Fitting a minibinder to a glyoxalase-like protein

How does a small helical protein cover a surface that mixes oily side chains with polar groups? Burying the first is favorable if the shapes match, while burying the second costs hydrogen bonds to water that need replacing. That is the problem posed by this site on a glyoxalase-like domain-containing protein from Hoeflea, where helix, strands and loops meet.

The target sequence: MHKSRLSSIVIDCHTDHIEQAAGFWSQLLGQPAHTDDDGHRATILAGDKSVALVIEAVRDEARIHFDIETNNLAAEIHRIENFGGRKVSVVDHTVVMEAPTGHRFRLTGPSSHVLPSGGNVWGDE

The starting binder, 69 residues long: SRAGETAAEFEERLERMYEMVKEMAERAPNPEEFVLATIAILAIFGKGDFAERLAERLVRLRRELRARR

Co-folded model of the target and the binder:
Amino acid sequence: MHKSRLSSIVIDCHTDHIEQAAGFWSQLLGQPAHTDDDGHRATILAGDKSVALVIEAVRDEARIHFDIETNNLAAEIHRIENFGGRKVSVVDHTVVMEAPTGHRFRLTGPSSHVLPSGGNVWGDE
Amino acid sequence: SRAGETAAEFEERLERMYEMVKEMAERAPNPEEFVLATIAILAIFGKGDFAERLAERLVRLRRELRARR
Repeated sequence: MHKSRLSSIVIDCHTDHIEQAAGFWSQLLGQPAHTDDDGHRATILAGDKSVALVIEAVRDEARIHFDIETNNLAAEIHRIENFGGRKVSVVDHTVVMEAPTGHRFRLTGPSSHVLPSGGNVWGDE
Repeated sequence: SRAGETAAEFEERLERMYEMVKEMAERAPNPEEFVLATIAILAIFGKGDFAERLAERLVRLRRELRARR
């Protein structure tokens, strides 16, 4: 048995610097953005803090995609593979998956050791 | 809304933000998709009357973009 939840909506920005993009989304949403120390990532939380908008600097095409947080990466990969997903790559506890539709998303371990309530619980073997 | 903001200042801020989103959409590879994503992001993350008013403007923009196709 393991858990998963949608944790982030991710905006990949084709830029060297996310400050302008983070400022735009912060002003649009009326919510503060919190930029990482290295300036490559900023986060805006939903009002109930259940999901984050993450703004990331990328060198390739601008995209909108998402993160799924799980307390068991191996189990969640296996579960997703059983209905047509595939693993593309692994970097620093982040797994890039591809849906059968060709859309990529990320699986991450929890940002803390406990997932919030309201996530999905899966019967794993 | 922001504390101390007049109705006129609110409308100016709304118009300014709408024009920025419209310009971004016009440069996006798929303008309608960008506008729809922005509406969804506003619904999830936005607060208060400003977000609601901006989303309403963007729904109308989406209709205009569809009519051009």

All structures and effects on binding here come from building and evaluating computer models, with nothing measured.

At the start, the binder's first helix sets Met20, Val21 and Met24 against target Phe24, and Met17 against target Gln27 and Leu28. Its second helix supplies Ile41, Leu42 and Phe45, the following loop Lys47, and the third helix Leu54. Each variant is made from, and compared with, the best design so far, called the parent sequence. Substitutions always refer to the binder.

1. With L42Y+L54F, predicted affinity falls. In the parent sequence both leucines rest against target Leu28, and binder Leu42 also meets target Leu29. The variant cannot be placed reliably on the target. Aromatic rings may be too bulky here, though neither substitution is tested alone.

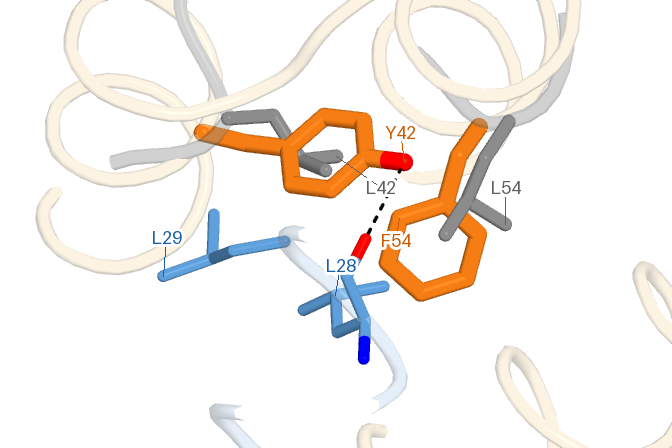
L42Y+L54F near target Leu28 and Leu29, with old side chains in gray, new ones in orange and target residues in blue. The close-ups each come from a single predicted structure, whose polar contacts are dashed; the discussion ignores those that don't recur across predictions.

2. I41F makes predicted affinity fall. Binder Ile41 nestles among target Trp25, Leu29 and Leu53, whereas phenylalanine yields no trustworthy model of the complex. Both side chains are hydrophobic, so the likely trouble is the ring's size and flat shape.

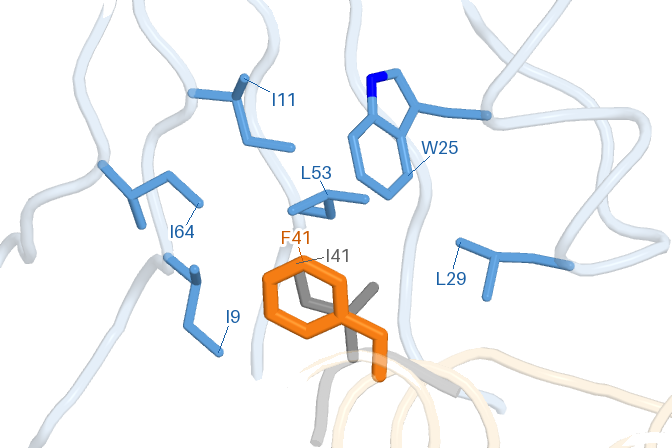
I41F among target residues including Trp25, Leu29 and Leu53.

3. For M20H+A37G+G46I, predicted affinity falls. Binder Met20 had leaned on target Phe24, while binder Ala37 and Gly46 grazed target Ile64 and Leu29, respectively. The new arrangement is uncertain. Glycine could loosen the second helix and isoleucine could strain the loop, but their effects cannot be separated from the histidine's.

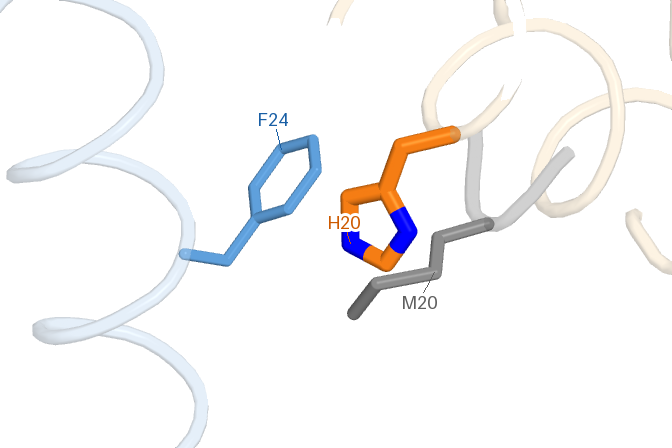
M20H beside target Phe24.

4. The combination I41L+F45Y+K47I brings a fall in predicted affinity. Binder Phe45 normally sits in a pocket that includes target Leu29, Leu45, Val51 and Leu53, with binder Ile41 nearby and binder Lys47 against target Gln31. No dependable binding geometry emerges for the variant. Burying tyrosine's hydroxyl in a nonpolar pocket is one plausible cost.

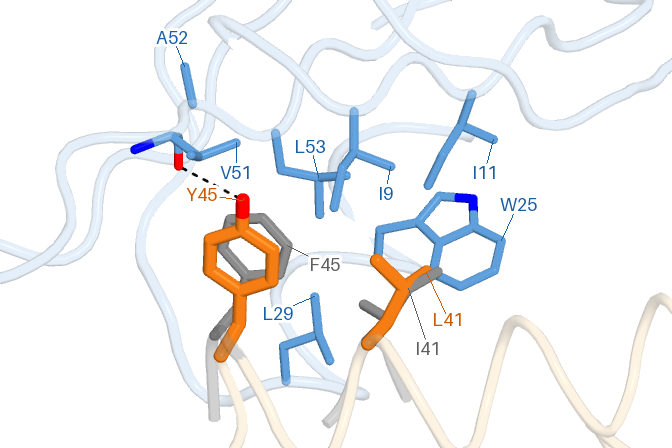
F45Y and I41L with target residues including Trp25, Leu29, Val51 and Leu53.

5. With N30D+T38V, predicted affinity rises. Binder position 30, in a loop, has no lasting target contact before or after. At binder position 38, threonine brushes target Trp25 and Leu28, and valine only Trp25. These contacts do not explain the gain, although trading a hydroxyl for a methyl may suit the oily surroundings. Both substitutions enter the parent sequence.

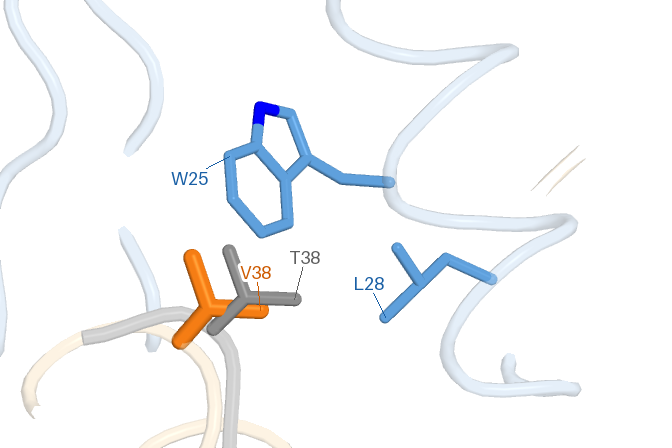
T38V near target Trp25 and Leu28.

6. I41F is tried on the new parent sequence, and predicted affinity falls. The binder's isoleucine here contacts target Ile9, Trp25, Leu29 and Leu53, and replacing it again leaves the binder's placement unresolved. The repeat strengthens the inference that this hollow does not suit a ring.

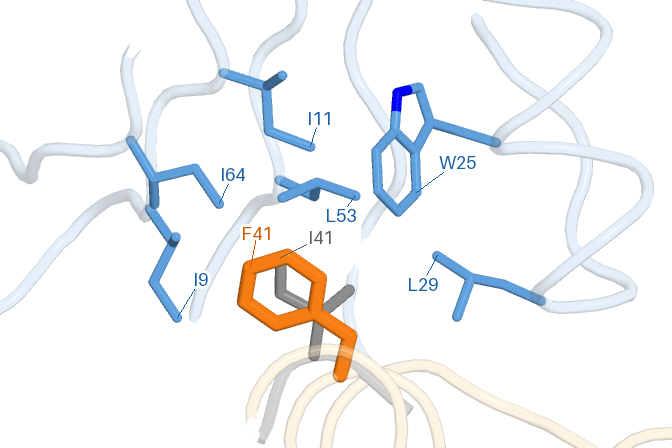
I41F surrounded by target residues including Ile9, Trp25, Leu29 and Leu53.

7. E33W leaves predicted affinity about level. Binder Glu33, early in the second helix, only skims target His103, and the tryptophan finds no consistent partner. A large side chain presumably adds little unless it settles against something. The parent sequence keeps its glutamate.

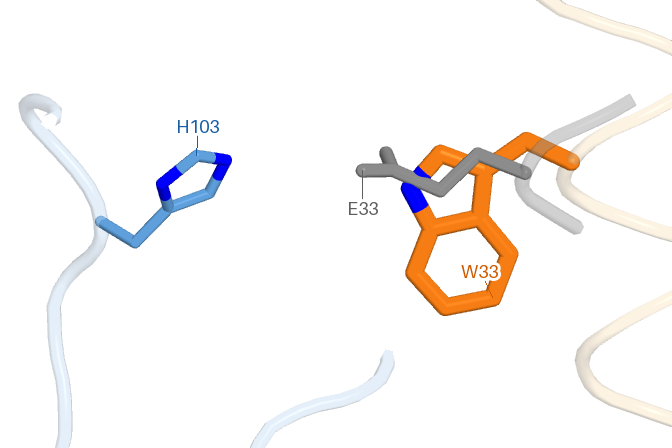
E33W near target His103.

8. Under M17R+A37L+L54R, predicted affinity falls. Binder Met17 had covered target Phe24, Gln27 and Leu28, binder Leu54 shared that leucine, and binder Ala37 lay just within reach of target Ile64. The variant has no convincing bound position. Charged arginines probably suit this greasy patch poorly, and the added leucine may cause crowding.

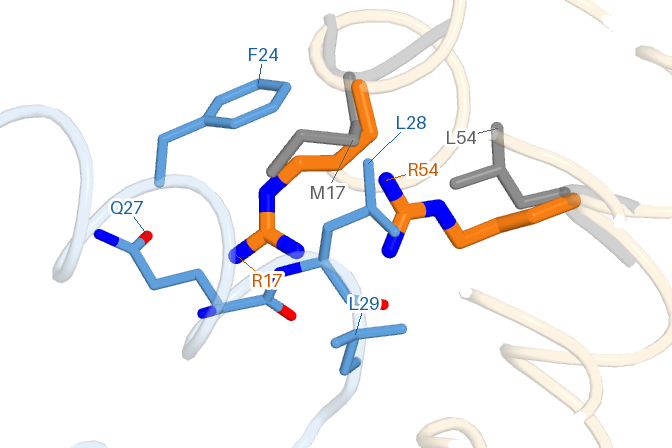
M17R and L54R, laid onto the earlier design's pose, by target Phe24, Gln27, Leu28 and Leu29.

9. M20Q+G46A+V59A produces a rise in predicted affinity. Binder Gln20 preserves the contact with target Phe24, and binder Ala46 presses on target Leu29, which glycine hardly reached. Binder position 59 has no regular target contact either way. Meanwhile, binder Lys47 loses its backbone hydrogen bond with target Leu29 and its contact with target Gln31. The new methyl group may outweigh those losses, though it is not tested alone. All three substitutions carry forward.

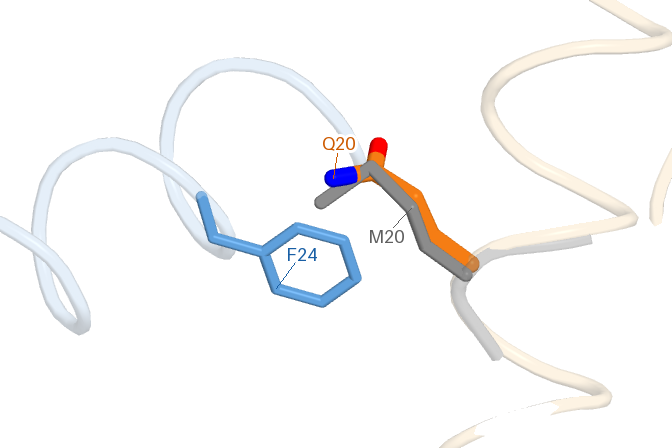
M20Q next to target Phe24.

10. With M17N+E33W, predicted affinity rises. Binder Asn17 keeps only target Leu28 from methionine's partners. This time binder Trp33 hydrogen-bonds to the backbone of target Ile64 and lies against target Phe66 and His103. Nearby, binder Asp30 gains a hydrogen bond to that histidine, and binder Pro29 meets target Glu61. Binder Val38 also takes over from binder Ile41 against target Trp25. Since E33W alone was neutral, the asparagine or the substitutions from variant 9 may let the binder sit differently. Both new substitutions are kept.

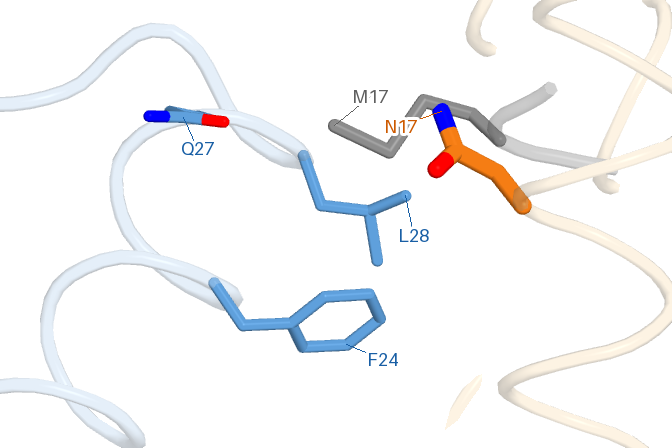
M17N alongside target Phe24, Gln27 and Leu28.

11. After F34R+A46L, predicted affinity falls steeply. Binder Phe34 had covered target Ile64, and binder Ala46 target Leu29. The variant gives no credible complex to inspect. Arginine brings charge to a hydrophobic contact and leucine may overfill a space suited to a methyl group, so either could be responsible.

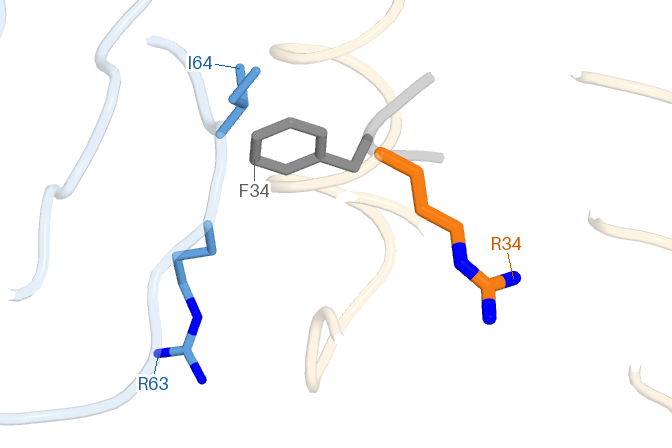
F34R, laid onto the earlier design's pose, near target Arg63 and Ile64.

12. D30N+F45M causes a large fall in predicted affinity. Binder Asn30 lacks aspartate's hydrogen bond to target His103. Binder Met45 stays in the pocket and reaches target Ile9, but gives up target Ile44, Leu45 and Val51 and the backbone hydrogen bond to target Gln31. Binder Trp33 also loses target Ile64 and His103, and binder Pro29 leaves target Glu61. New contacts from binder Val21, Ile41 and Leu42 to the target helix apparently cannot compensate. Either substitution could drive this shift.

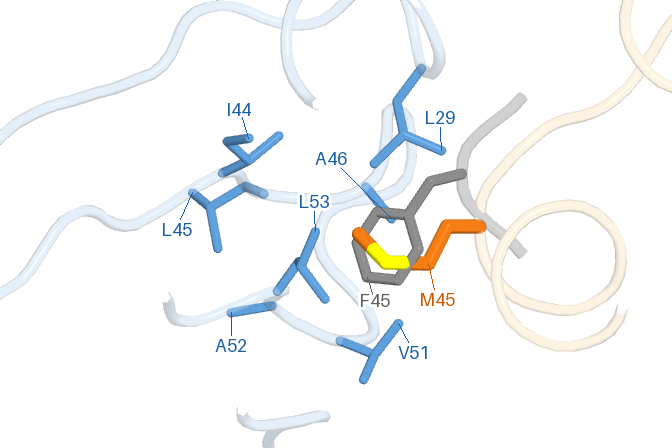
F45M among target residues including Leu29, Ile44, Leu45, Val51 and Leu53.

13. For D30T+W33N+I44L, predicted affinity falls sharply. The variant replaces the binder residues that hydrogen-bond to target His103 and Ile64, along with binder Ile44, which lightly touches target Ile9, Ala46 and Val51. Its position on the target is unclear. Losing the aspartate and tryptophan is a likely cause, though the leucine may contribute.

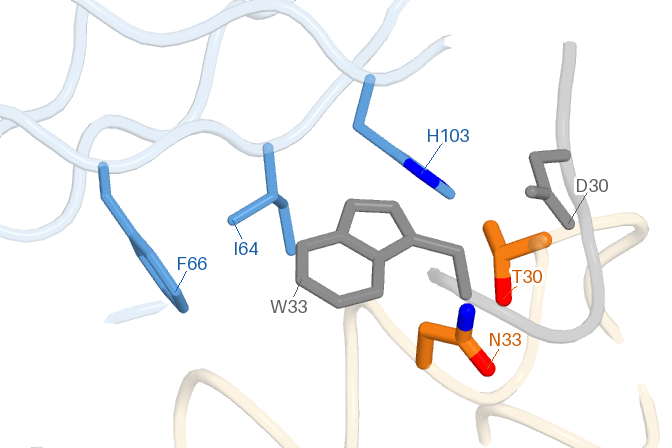
W33N and D30T by target Ile64, Phe66 and His103.

14. The single substitution N17I makes predicted affinity fall a long way. Binder Ile17 retains target Leu28 and adds target Phe24, while binder Val21 and Leu42 gain contacts with target Phe24 and Leu28, respectively. The extra packing does not explain the loss, and it shows that more hydrophobic contact need not mean a better prediction.

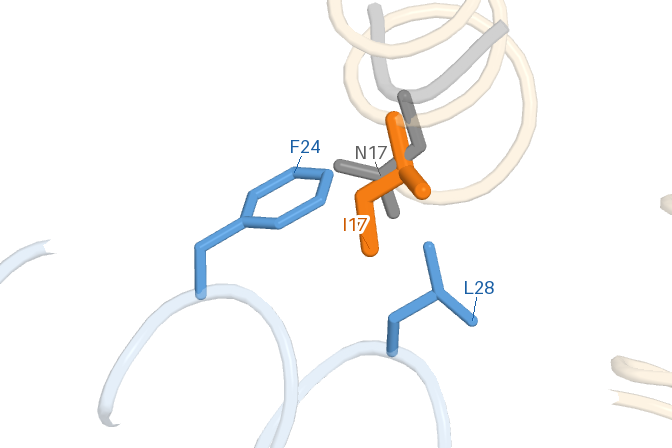
N17I beside target Phe24 and Leu28.

15. With L42K, predicted affinity falls heavily. Binder Leu42 makes only glancing contact with target Leu29, yet the lysine variant has no well-defined bound arrangement. The charge may be costly beside the target's leucines, or the original side chain may support the binder's own fold.

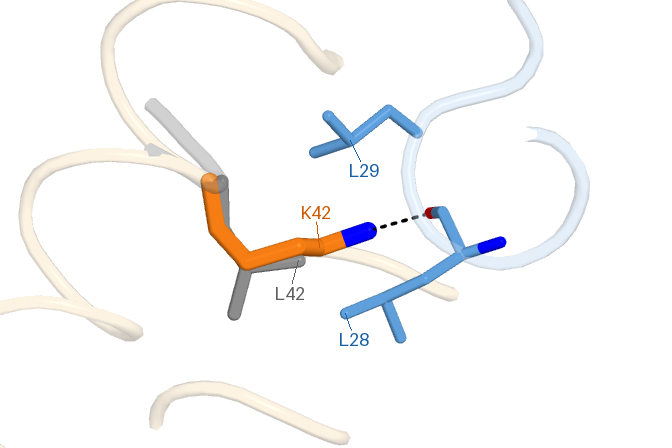
L42K near target Leu28 and Leu29.

16. V21N leads to a steep fall in predicted affinity. Binder Val21 sits at the fringe of target Phe24 and Leu28, and with asparagine the complex cannot be modelled with assurance. An amide probably finds no hydrogen-bond partner among these nonpolar side chains.

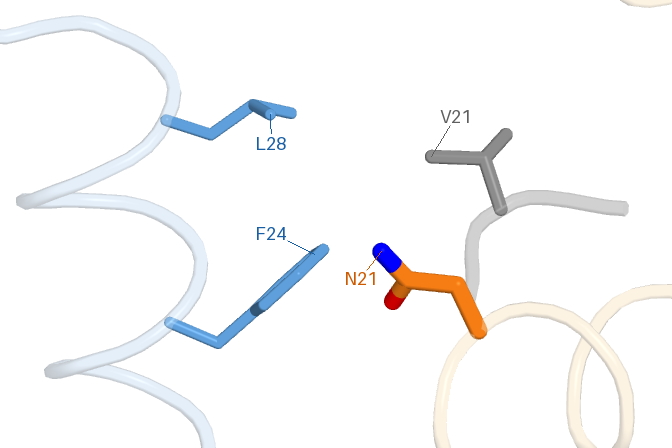
V21N, laid onto the earlier design's pose, by target Phe24 and Leu28.

17. With V21I, predicted affinity rises. Where valine only brushed target Phe24 and Leu28, binder Ile21 rests firmly against the leucine. One extra carbon appears to close a small gap while keeping the position nonpolar. The substitution joins the parent sequence.

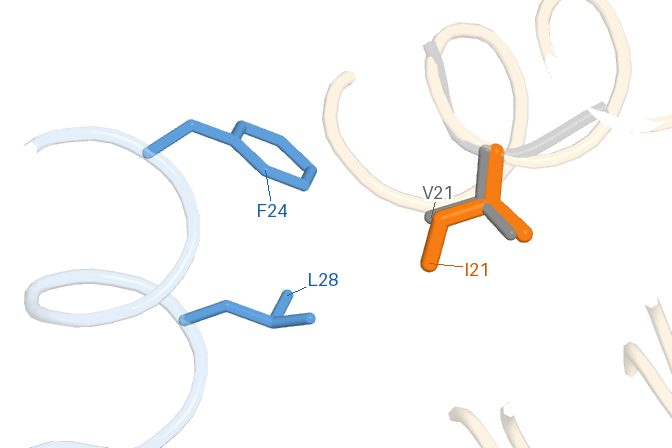
V21I next to target Phe24 and Leu28.

18. Under F34N+I44V+L54K, predicted affinity falls greatly. Binder Phe34 and Leu54 had covered target Ile64 and Leu28, respectively, while binder Ile44 grazed target Ile9 and Ala46. No reliable fit is found. Making hydrophobic contacts polar seems a likelier cause than trimming the isoleucine, but the variant does not isolate either.

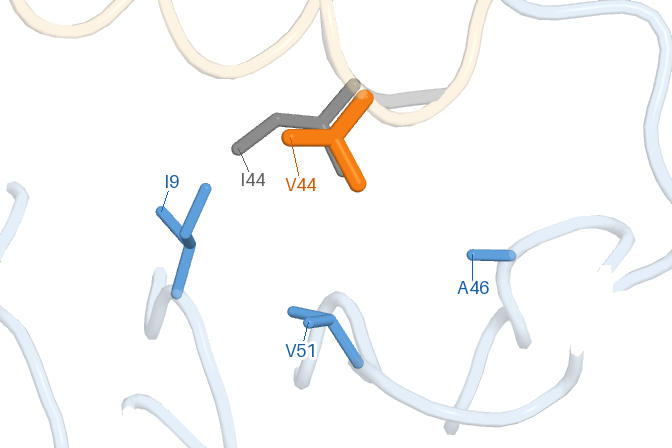
I44V near target Ile9, Ala46 and Val51.

19. W33E restores the starting residue, and predicted affinity falls sharply. Binder Glu33 hydrogen-bonds to target His103, but the ring's contacts with target Phe66 and His103 vanish, as does its bond to the backbone of target Ile64. Binder Asp30 loses its own bond to the histidine, while binder Leu42 gains contact with target Leu28. This single change shows that tryptophan, neutral in variant 7, matters greatly in the present sequence.

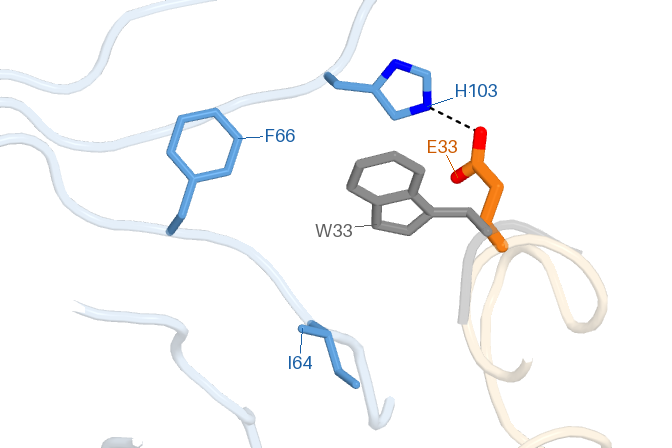
W33E with target Ile64, Phe66 and His103.

The best design overall is variant 17, with predicted affinity far above the start. It carries M17N+M20Q+V21I+N30D+E33W+T38V+G46A+V59A, and its interface is modelled with confidence.

Its sequence: SRAGETAAEFEERLERNYEQIKEMAERAPDPEWFVLAVIAILAIFAKGDFAERLAERLARLRRELRARR

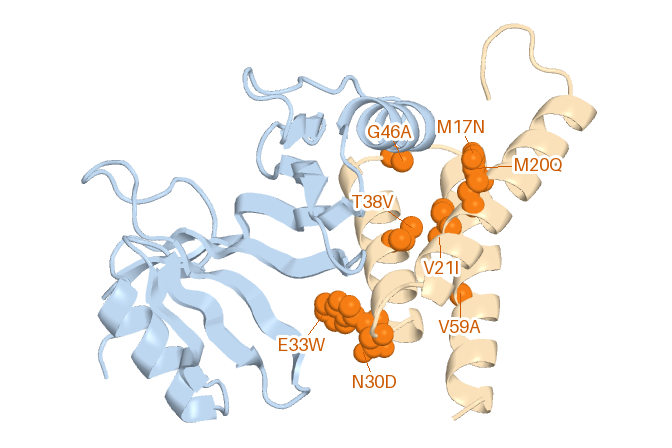
The final complex, with the target in pale blue, the binder in pale orange and side chains that differ from the start as orange spheres.

The predictions favor a closely fitted hydrophobic center. Binder Phe45 fills the pocket around target Leu29, Leu45, Val51 and Leu53 and makes a backbone hydrogen bond to target Gln31, while the branched binder Ile41 reaches target Ile9, Ile11, Leu29, Leu53 and Ile64. Around them, nonpolar residues are preferred: binder Ile21 and Leu54 on target Leu28, binder Val38 on target Trp25, binder Phe34 and Ala37 on target Ile64, and the small binder Ala46 on target Leu29.

At the edges, the favored chemistry is mixed. Binder Trp33 offers both an aromatic face and a hydrogen bond to the target backbone, and binder Asp30 pairs with target His103. Binder Gln20 and Met24 cover target Phe24, and asparagine does far better than isoleucine at binder position 17.

In the binder, the predictions argue most directly against phenylalanine at 41, lysine at 42, asparagine at 21 and removing Trp33 once it is engaged. Less directly, since the evidence comes from combined substitutions, they discourage bulky residues at 46, polar or charged ones at 34 and 54, and replacing Phe45.